# Substitutions in a nanobody against a DUF952 protein

The target is a DUF952 domain-containing protein from Microbacteriaceae, possibly a single domain of it: MDEIVCHIAIADDWGMSRKFGEYEVATRGVPWEPGEYIRACDPADVADVVATVYADVRLPLLRIDCSVAGLARHGVEVTRVDGRPRIHGPIPMNPDAVVGERPLTA

The starting nanobody, numbered sequentially rather than by an antibody scheme: QVQLVESGGGLVRTGGSLRLSCAASGSTGRFYYFKWYRQAPGLQREWIATIGRRNRTEYASSVEGRFTGSRENEETVYLYLNNLEPEDTAVYYCEVGLFGSGGTYWGQGTQVTVSS

Predicted structure:
């Protein structure tokens, strides 16, 4: 049984990251750097995050579902601040960690 | 505006080596990846290498083991061409892709000519 956290990715950033084996974009196309985090949310909050944080983004978006346990097995910690999950590291392009990828519609 | 400048091409004998450079400007901190392509006369442009951040690299099978890409910093990459053969003769192009689908940009190319 495994906790899932979601990341909203710009589709082109995600697609390029697959070629490198890991994804290193924090939020809305902003590069992730060591010591920073990648924005995540719970599955129930995806629609709200899209409607607020990504309200003005007109690029194709993906919902990326990550296993918290899968991320941990690959050395990537998930923490929570004010109830919001944060992914602390690049997301490994591995089906152990990335358990879903699907287009978002407004 | 993003601008790319390739350099380092030239004439070299079979078995020789060259280092190509690609320098991007105009969008600091938003350069995600660089790609190297080449195009021989009468042929389609061929992808040969992709260089990401922190020296993540990927190579086409046609050059793997002979060509090495590296990234000096967020704005500059190199392509080391080793054990060159006449069929490596081409114009070599660099492409930069920006985070957030900010677009892709191409340089003018640098000619590599390998003679026997």
């Amino acid at each position: 049984m495994d906790e899932i956290v979601c990341h909203i990715a710009i589709a082109d950033d995600w697609g390029m990251s697959r070629k490198f084996g890991e994804y290193e974009v924090a939020t809305r196309g902003v590069p992730w750097e060591p010591g920073e985090y990648i924005r995540a949310c719970d599955p129930a909050d995806v629609a709200d995050v899209v409607a607020t944080v990504y309200a003005d983004v007109r690029l194709p978006l993906l919902r990326i579902d990550c296993s918290v346990a899968g991320l941990a097995r690959h050395g990537v910690e998930v923490t929570r601040v004010d109830g919001r999950p944060r992914i602390h590291g690049p997301i490994p392009m591995n089906p152990d960690a990335v358990v879903g990828e699907r287009p978002l519609t407004a | 505006q993003v601008q790319l400048v390739e350099s380092g091409g030239g004439l070299v004998r079979t078995g020789g080596s060259l280092r190509l450079s690609c320098a991007a400007s105009g969008s600091t901190g938003r350069f995600y990846y660089f790609k190297w392509y080449r195009q021989a006369p009468g042929l389609q442009r061929e992808w040969i290498a992709t260089i990401g951040r922190r020296n993540r690299t990927e190579y086409a099978s046609s050059v793997e083991g002979r060509f090495t890409g590296s990234r000096e910093n967020e704005e500059t990459v190199y392509l080391y061409l080793n054990n060159l053969e006449p069929e490596d003769t081409a114009v070599y192009y660099c492409e930069v892709g920006l985070f957030g689908s900010g677009g892709t940009y191409w340089g003018q190319g640098t000619q590599v000519t390998v003679s026997s």

The site includes a helical stretch of the target carrying Asp12, Asp13, Met16, Ser17, Lys19 and Phe20. Adjoining loops supply acidic Glu22, Glu24 and Glu33, and nonpolar Val25, Pro31 and Leu59. All structures and binding effects here are computed, not measured, and may be mistaken. Each mutant is compared with the parent sequence, the best design at that point.

## G100L

Binder Gly100, in CDR3, hydrogen-bonds through its backbone to target Asp13. I'd call G100L a heavy loser for predicted binding. The mutant cannot be placed reliably on the target, perhaps because this close backbone approach leaves no room for leucine.

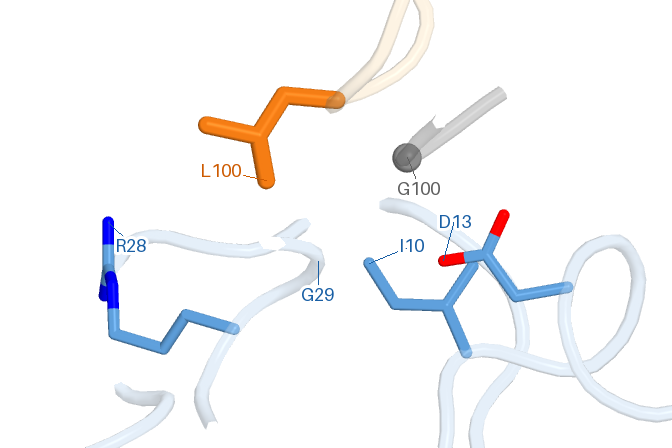
G100L near target Ile10, Asp13, Arg28 and Gly29, with the old side chain gray, the new one orange and target residues blue. Only one of the repeated predictions is pictured each time, with dashes for its possible hydrogen bonds; some don't hold up in repeat predictions, and the text doesn't count them.

## K35V

Binder Lys35, in CDR1, sits near another positive charge, target Lys19. With K35V, the binder is predicted to bind about as well as the parent sequence, which stays. Valine removes the possible repulsion but appears too short to make a lasting contact of its own.

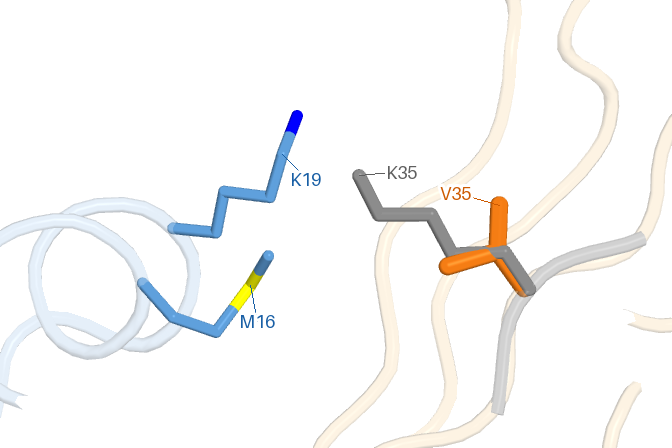
K35V beside target Met16 and Lys19.

## Y33L

Binder Tyr33, in CDR1, rests against target Met16 and Phe20. Against the target, the Y33L mutant is predicted to perform far better than the parent sequence, and it takes over that role.

Leucine keeps both contacts while its neighbors adjust. Binder Tyr32 and Lys35 gain hydrogen bonds to the backbone of target Glu24 and Met16, respectively, and binder Trp47 meets target Lys19. Binder Lys35 escapes the nearby positive charge, though binder Arg54 loses its salt bridge to target Glu22. The smaller hydrophobic side chain probably lets the surfaces settle together.

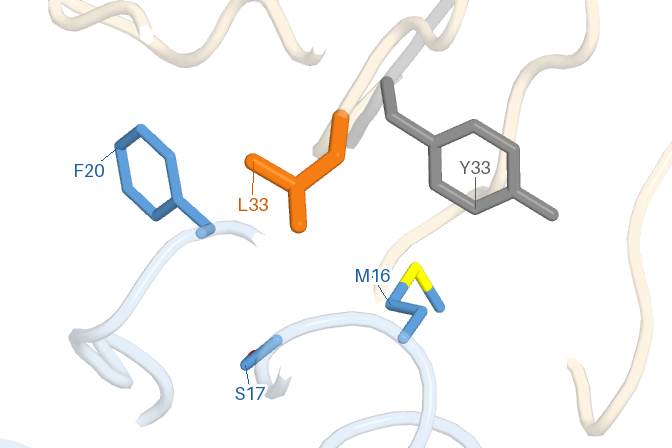
Y33L with target Met16, Ser17 and Phe20.

## R53K

Binder Arg53, in CDR2, forms salt bridges with target Glu24 and Glu33 and hydrogen-bonds to the backbone of target Trp32. After R53K, the modelled hold on the target is much looser than that of the parent sequence. No dependable complex emerges. Lysine keeps the charge, so arginine's reach and broad hydrogen-bonding group seem to matter.

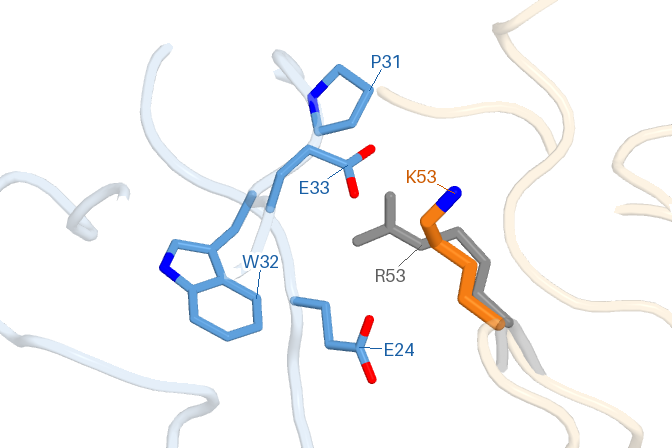
R53K among target Glu24, Pro31, Trp32 and Glu33.

## Y32W

Binder Tyr32, in CDR1, lies against target Met16, Glu24 and Val25, hydrogen-bonding to target Ser17 and the Glu24 backbone. In the Y32W mutant, predicted recognition is poorer than in the parent sequence. Tryptophan keeps the packing, reaches target Asp13 and bonds to Glu24, but gives up tyrosine's particular hydrogen bonds, which extra surface apparently cannot replace.

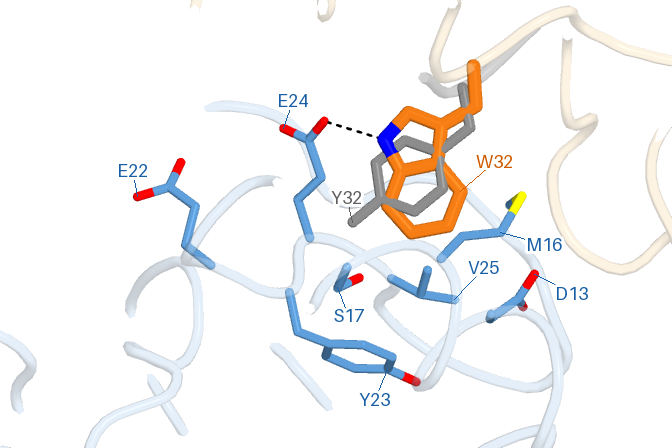
Y32W with target Asp13, Met16, Ser17, Glu24 and Val25 among the surrounding residues.

## T57L/L98I

Binder Thr57, in CDR2, grazes target Phe20, and binder Leu98, in CDR3, is only marginally in touch with target Asp13 and Met16. I'd call T57L/L98I a loser for predicted binding. Both new side chains remain peripheral, so the contacts neither explain the loss nor assign it to either substitution.

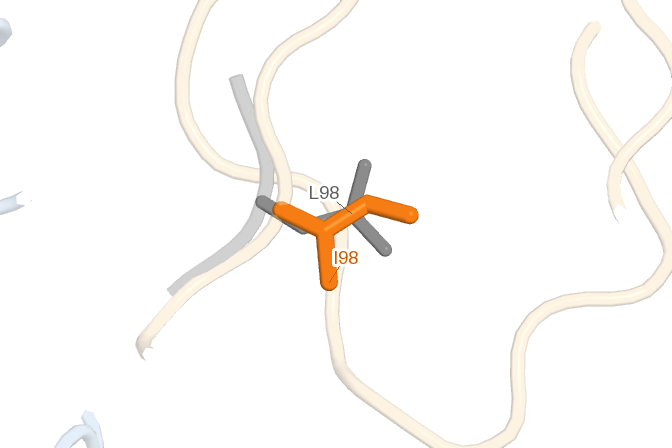
L98I, with no target residue near enough to draw.

## L98I/G102E

L98I now accompanies a substitution at binder Gly102, a CDR3 residue that skims target Asp12 and Leu59. This mutant is predicted to bind more tightly than the parent sequence, and both substitutions carry forward. Ile98 stays marginal, while Glu102 leans on target Leu59 but brings its negative charge near target Asp12. The packing may help, although the pair does not reveal which change is responsible.

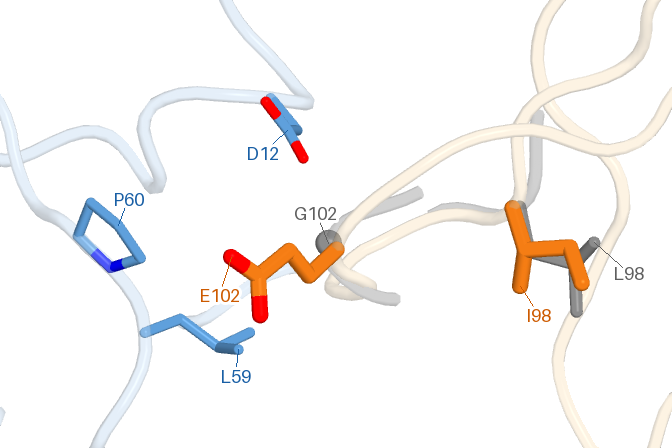
L98I/G102E with target Asp12, Leu59 and Pro60.

## T50W/G52F

In CDR2, binder Thr50 sits against target Phe20, which binder Gly52 just brushes. The T50W/G52F mutant performs far worse than the parent sequence in the predictions. It finds no credible binding position. The added rings plausibly crowd target Phe20, though either could be to blame.

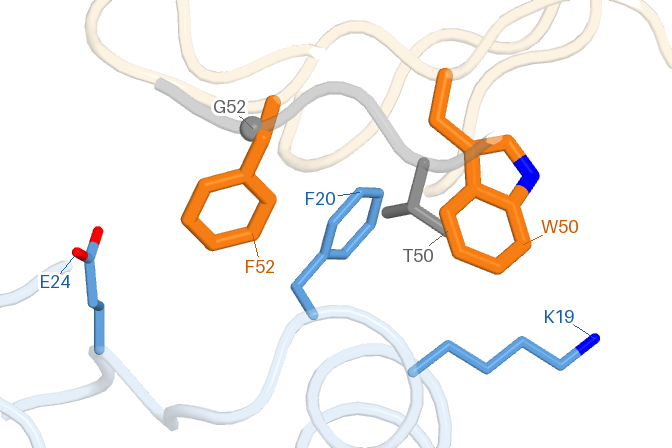
T50W/G52F near target Lys19, Phe20 and Glu24.

## K35F

Binder Lys35 now touches target Met16 and hydrogen-bonds to its backbone. After K35F, the binder is expected to hold the target more tightly, and this mutant becomes the parent sequence.

Phenylalanine contacts both Met16 and Lys19 of the target. That lysine also gains a hydrogen bond from binder framework residue Tyr37, plus packing and a backbone hydrogen bond from binder Thr50. Valine made no difference in the earlier background, so the benefit likely comes from a ring that reaches the helix, beyond simply removing a charge.

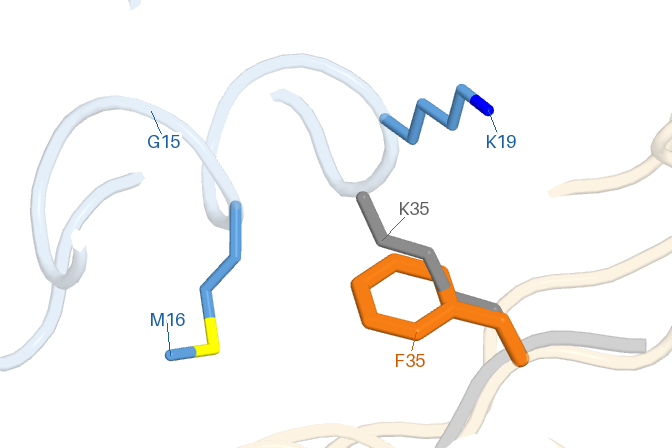
K35F beside target Gly15, Met16 and Lys19.

## G29L

Binder Gly29, in CDR1, has no persistent contact with the target. In the G29L mutant, computed recognition falls below that of the parent sequence. Leucine makes no lasting contact either, yet binder Tyr32 loses target Val25, and binder Trp47 and Thr50 lose interactions with target Lys19. Glycine may permit a loop shape that positions these residues.

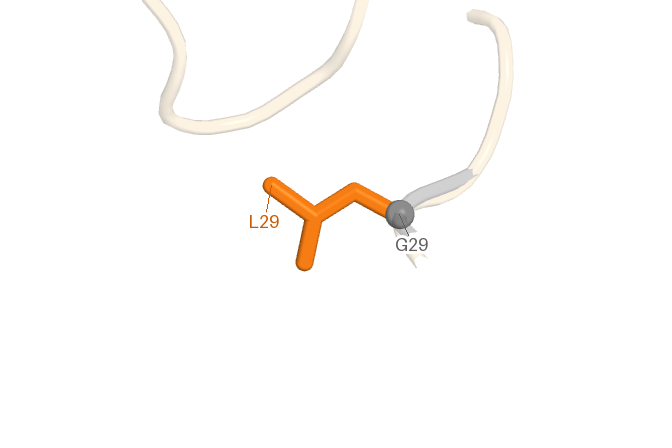
G29L, with no target residue within drawing range.

## G52L/E58A

Binder Gly52 lies at the fringe of target Phe20, while binder Glu58, also in CDR2, presses against it. I'd call G52L/E58A a loser in predicted affinity. Leu52 reaches target Phe20 and Glu24, Ala58 retains Phe20, and binder Thr104 gains target Met16. However, binder Tyr32 loses target Glu24 packing, Leu33 loses Phe20, and Thr50 loses its bond to the Lys19 backbone. The new contacts seem to displace better ones.

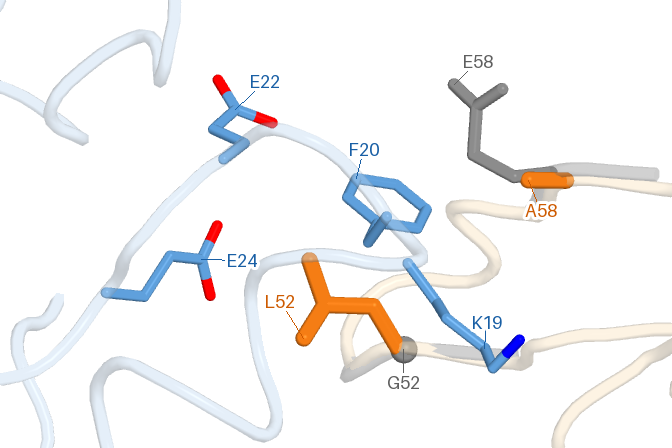
G52L/E58A with target Lys19, Phe20, Glu22 and Glu24.

## G52L/G97K

Here G52L joins a substitution at binder Gly97, a CDR3 residue in faint contact with target Met16. The mutant is predicted to bind more loosely than the parent sequence. Leu52 meets target Phe20, and Lys97 touches target Met16 and forms salt bridges with Asp12 and Asp13. Meanwhile, binder Tyr32 loses target Met16, and binder Phe35 and Tyr37 lose target Lys19, with Phe35 picking up Phe20. That rearrangement may outweigh the attractive charge pairing.

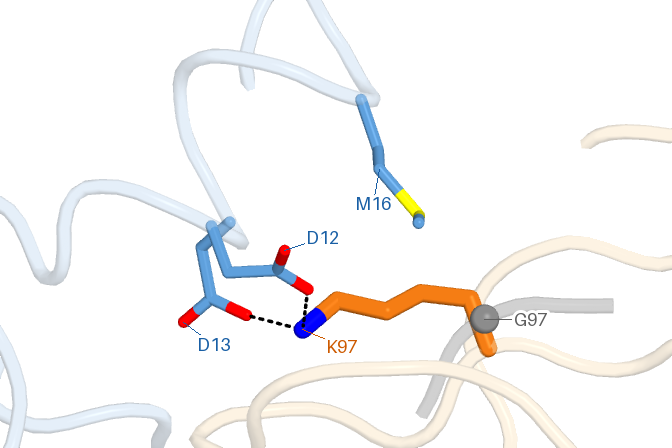
G97K facing target Asp12, Asp13 and Met16.

## L33Y

Binder Leu33, nestled against target Met16 and Phe20, reverts to tyrosine. Against the target, L33Y is predicted to perform far worse than the parent sequence. The ring leaves Met16 for target Ser17, Phe20 and Glu24, hydrogen-bonding to Glu24 and the Glu22 backbone. Binder Tyr37 and Thr50 lose their bonds to target Lys19. Tyrosine again looks too bulky, despite its new polar contacts.

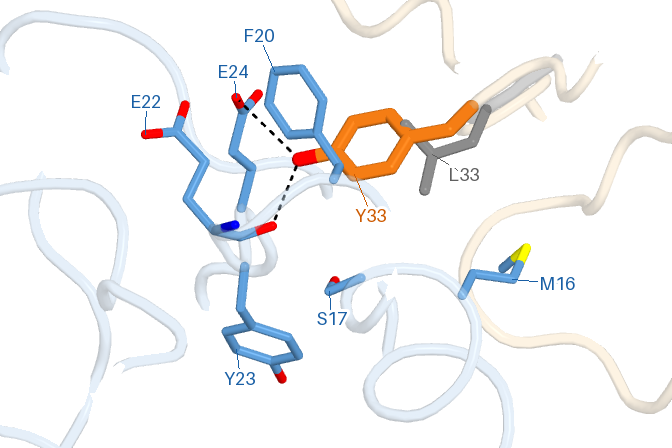
L33Y with target Met16, Ser17, Phe20, Glu22, Tyr23 and Glu24.

## L33Y/G52L

This mutant changes both Leu33 and Gly52, binder residues bordering target Phe20. After L33Y/G52L, the modelled grip is much weaker than that of the parent sequence. Tyr33 keeps target Met16 and Phe20, and Leu52 joins it on Phe20. Binder Tyr32 loses target Met16 and Val25, and binder Tyr37 loses target Lys19, suggesting that the added bulk unseats neighbors.

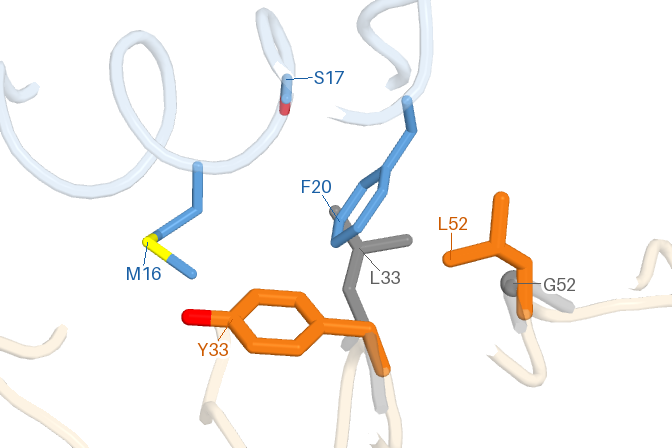
L33Y/G52L near target Met16, Ser17 and Phe20.

## G52L

Binder Gly52, with its glancing contact to target Phe20, now changes alone. In the G52L mutant, predicted recognition is far poorer than in the parent sequence. Leucine contacts target Phe20 and Glu24, but binder Leu33 loses Phe20, Phe35 loses target Met16, and Thr50 loses its bond to the target Lys19 backbone.

Every mutant that enlarges position 52 fares worse, so it probably needs to stay small. The milder losses alongside E58A or G97K hint that those substitutions partly compensate.

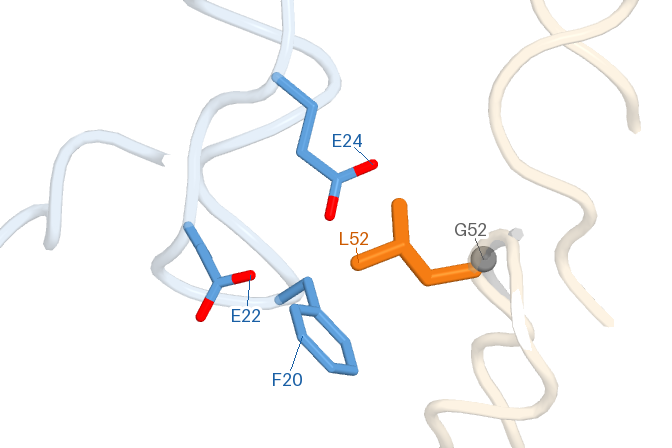
G52L beside target Phe20, Glu22 and Glu24.

## E102S

Binder Glu102 touches target Leu59 and sits near the negatively charged target Asp12. I'd call E102S neutral for predicted binding, so glutamate stays. Serine only skims both residues. Lost packing and relieved repulsion may cancel, or the position may matter little. Either way, the earlier L98I/G102E gain does not seem to require glutamate.

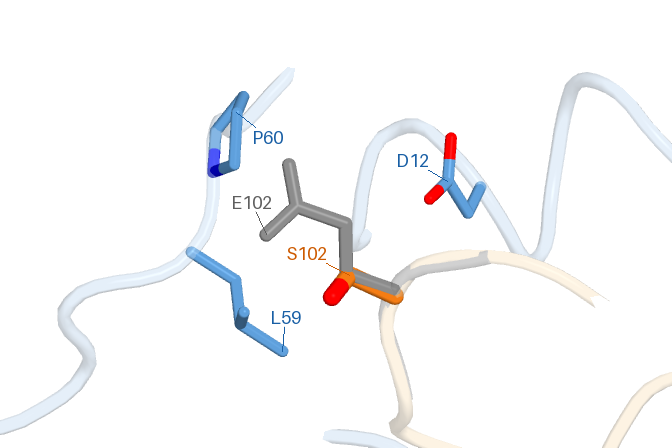
E102S with target Asp12, Leu59 and Pro60.

## F35K/E102S

Binder Phe35 lies across target Met16 and Lys19, and binder Glu102 rests on target Leu59. With F35K/E102S, binding is predicted to be looser than for the parent sequence. Ser102 is again marginal. Lys35 recovers its bond to the target Met16 backbone, but target Lys19 loses its contacts with binder residues 35, 37 and 50. Since E102S alone is neutral, removing phenylalanine is the likely cause.

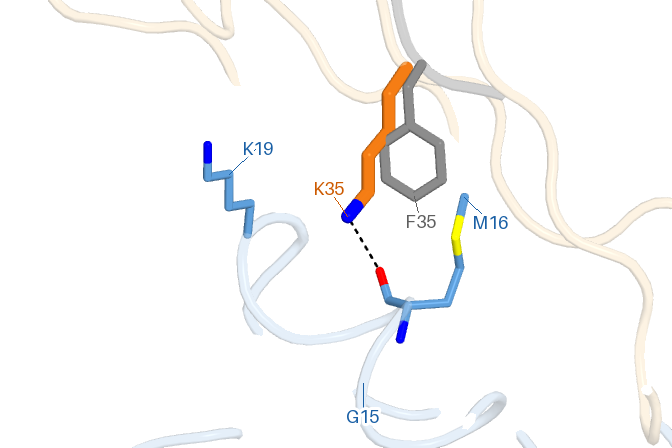
F35K near target Gly15, Met16 and Lys19.

## R56Y

Binder Arg56, in CDR2, lies along target Phe20 and forms a salt bridge with target Glu22. The R56Y mutant is computed to perform far worse than the parent sequence. Tyrosine touches both residues but cannot pair charges. Binder Trp47 and Thr50 also lose packing with target Lys19, and binder Glu58 with target Phe20, so the salt bridge may anchor this whole edge.

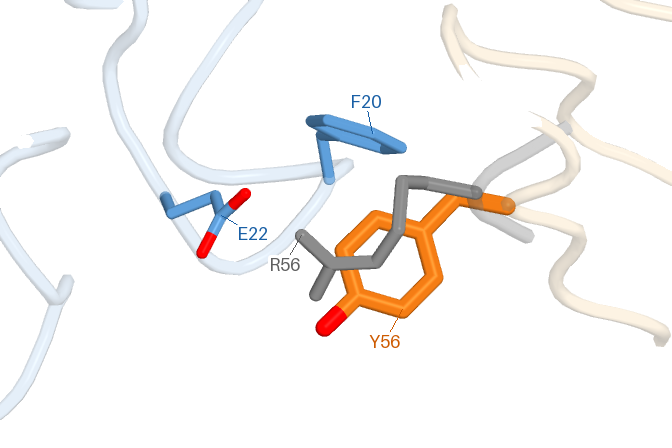
R56Y with target Phe20 and Glu22.

## The resulting design

The best design carries Y33L/K35F/L98I/G102E. It is predicted to bind far better than the starting nanobody, with a confidently modelled interface.

Its sequence: QVQLVESGGGLVRTGGSLRLSCAASGSTGRFYLFFWYRQAPGLQREWIATIGRRNRTEYASSVEGRFTGSRENEETVYLYLNNLEPEDTAVYYCEVGIFGSEGTYWGQGTQVTVSS

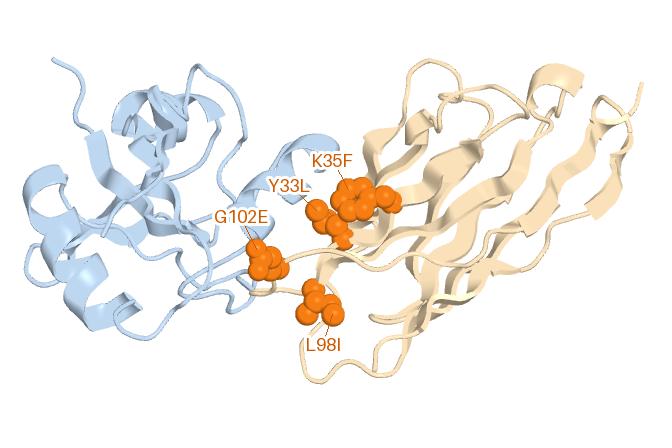
The final complex, with the target pale blue, the binder pale orange and side chains that differ from the start as orange spheres.

## What this target wants from a binder

The predictions favor closely fitted hydrophobic side chains over target Met16, Lys19 and Phe20: a compact leucine at binder position 33 and phenylalanine at 35. Binder Tyr37, Trp47 and Thr50 complete the contacts around target Lys19. Binder position 32 favors tyrosine, which combines packing with hydrogen bonds to target Ser17 and the Glu24 backbone.

The target's acidic loop favors arginine at binder position 53, for Glu24 and Glu33, and at 56, for Glu22. Binder Arg30 and Arg54 add salt bridges, and binder Phe99 covers target Val25 and Pro31, though these positions are untested. Binder position 102 accepts glutamate or serine, and the separate value of Ile98 is unresolved.

The predictions disfavor leucine in place of binder glycines 29, 52 and 100, larger rings at 32 and 33, lysine at 53 and tyrosine at 56. Above all, they favor preserving the fit around the target's helix, since added contacts repeatedly fail to pay when they displace existing ones.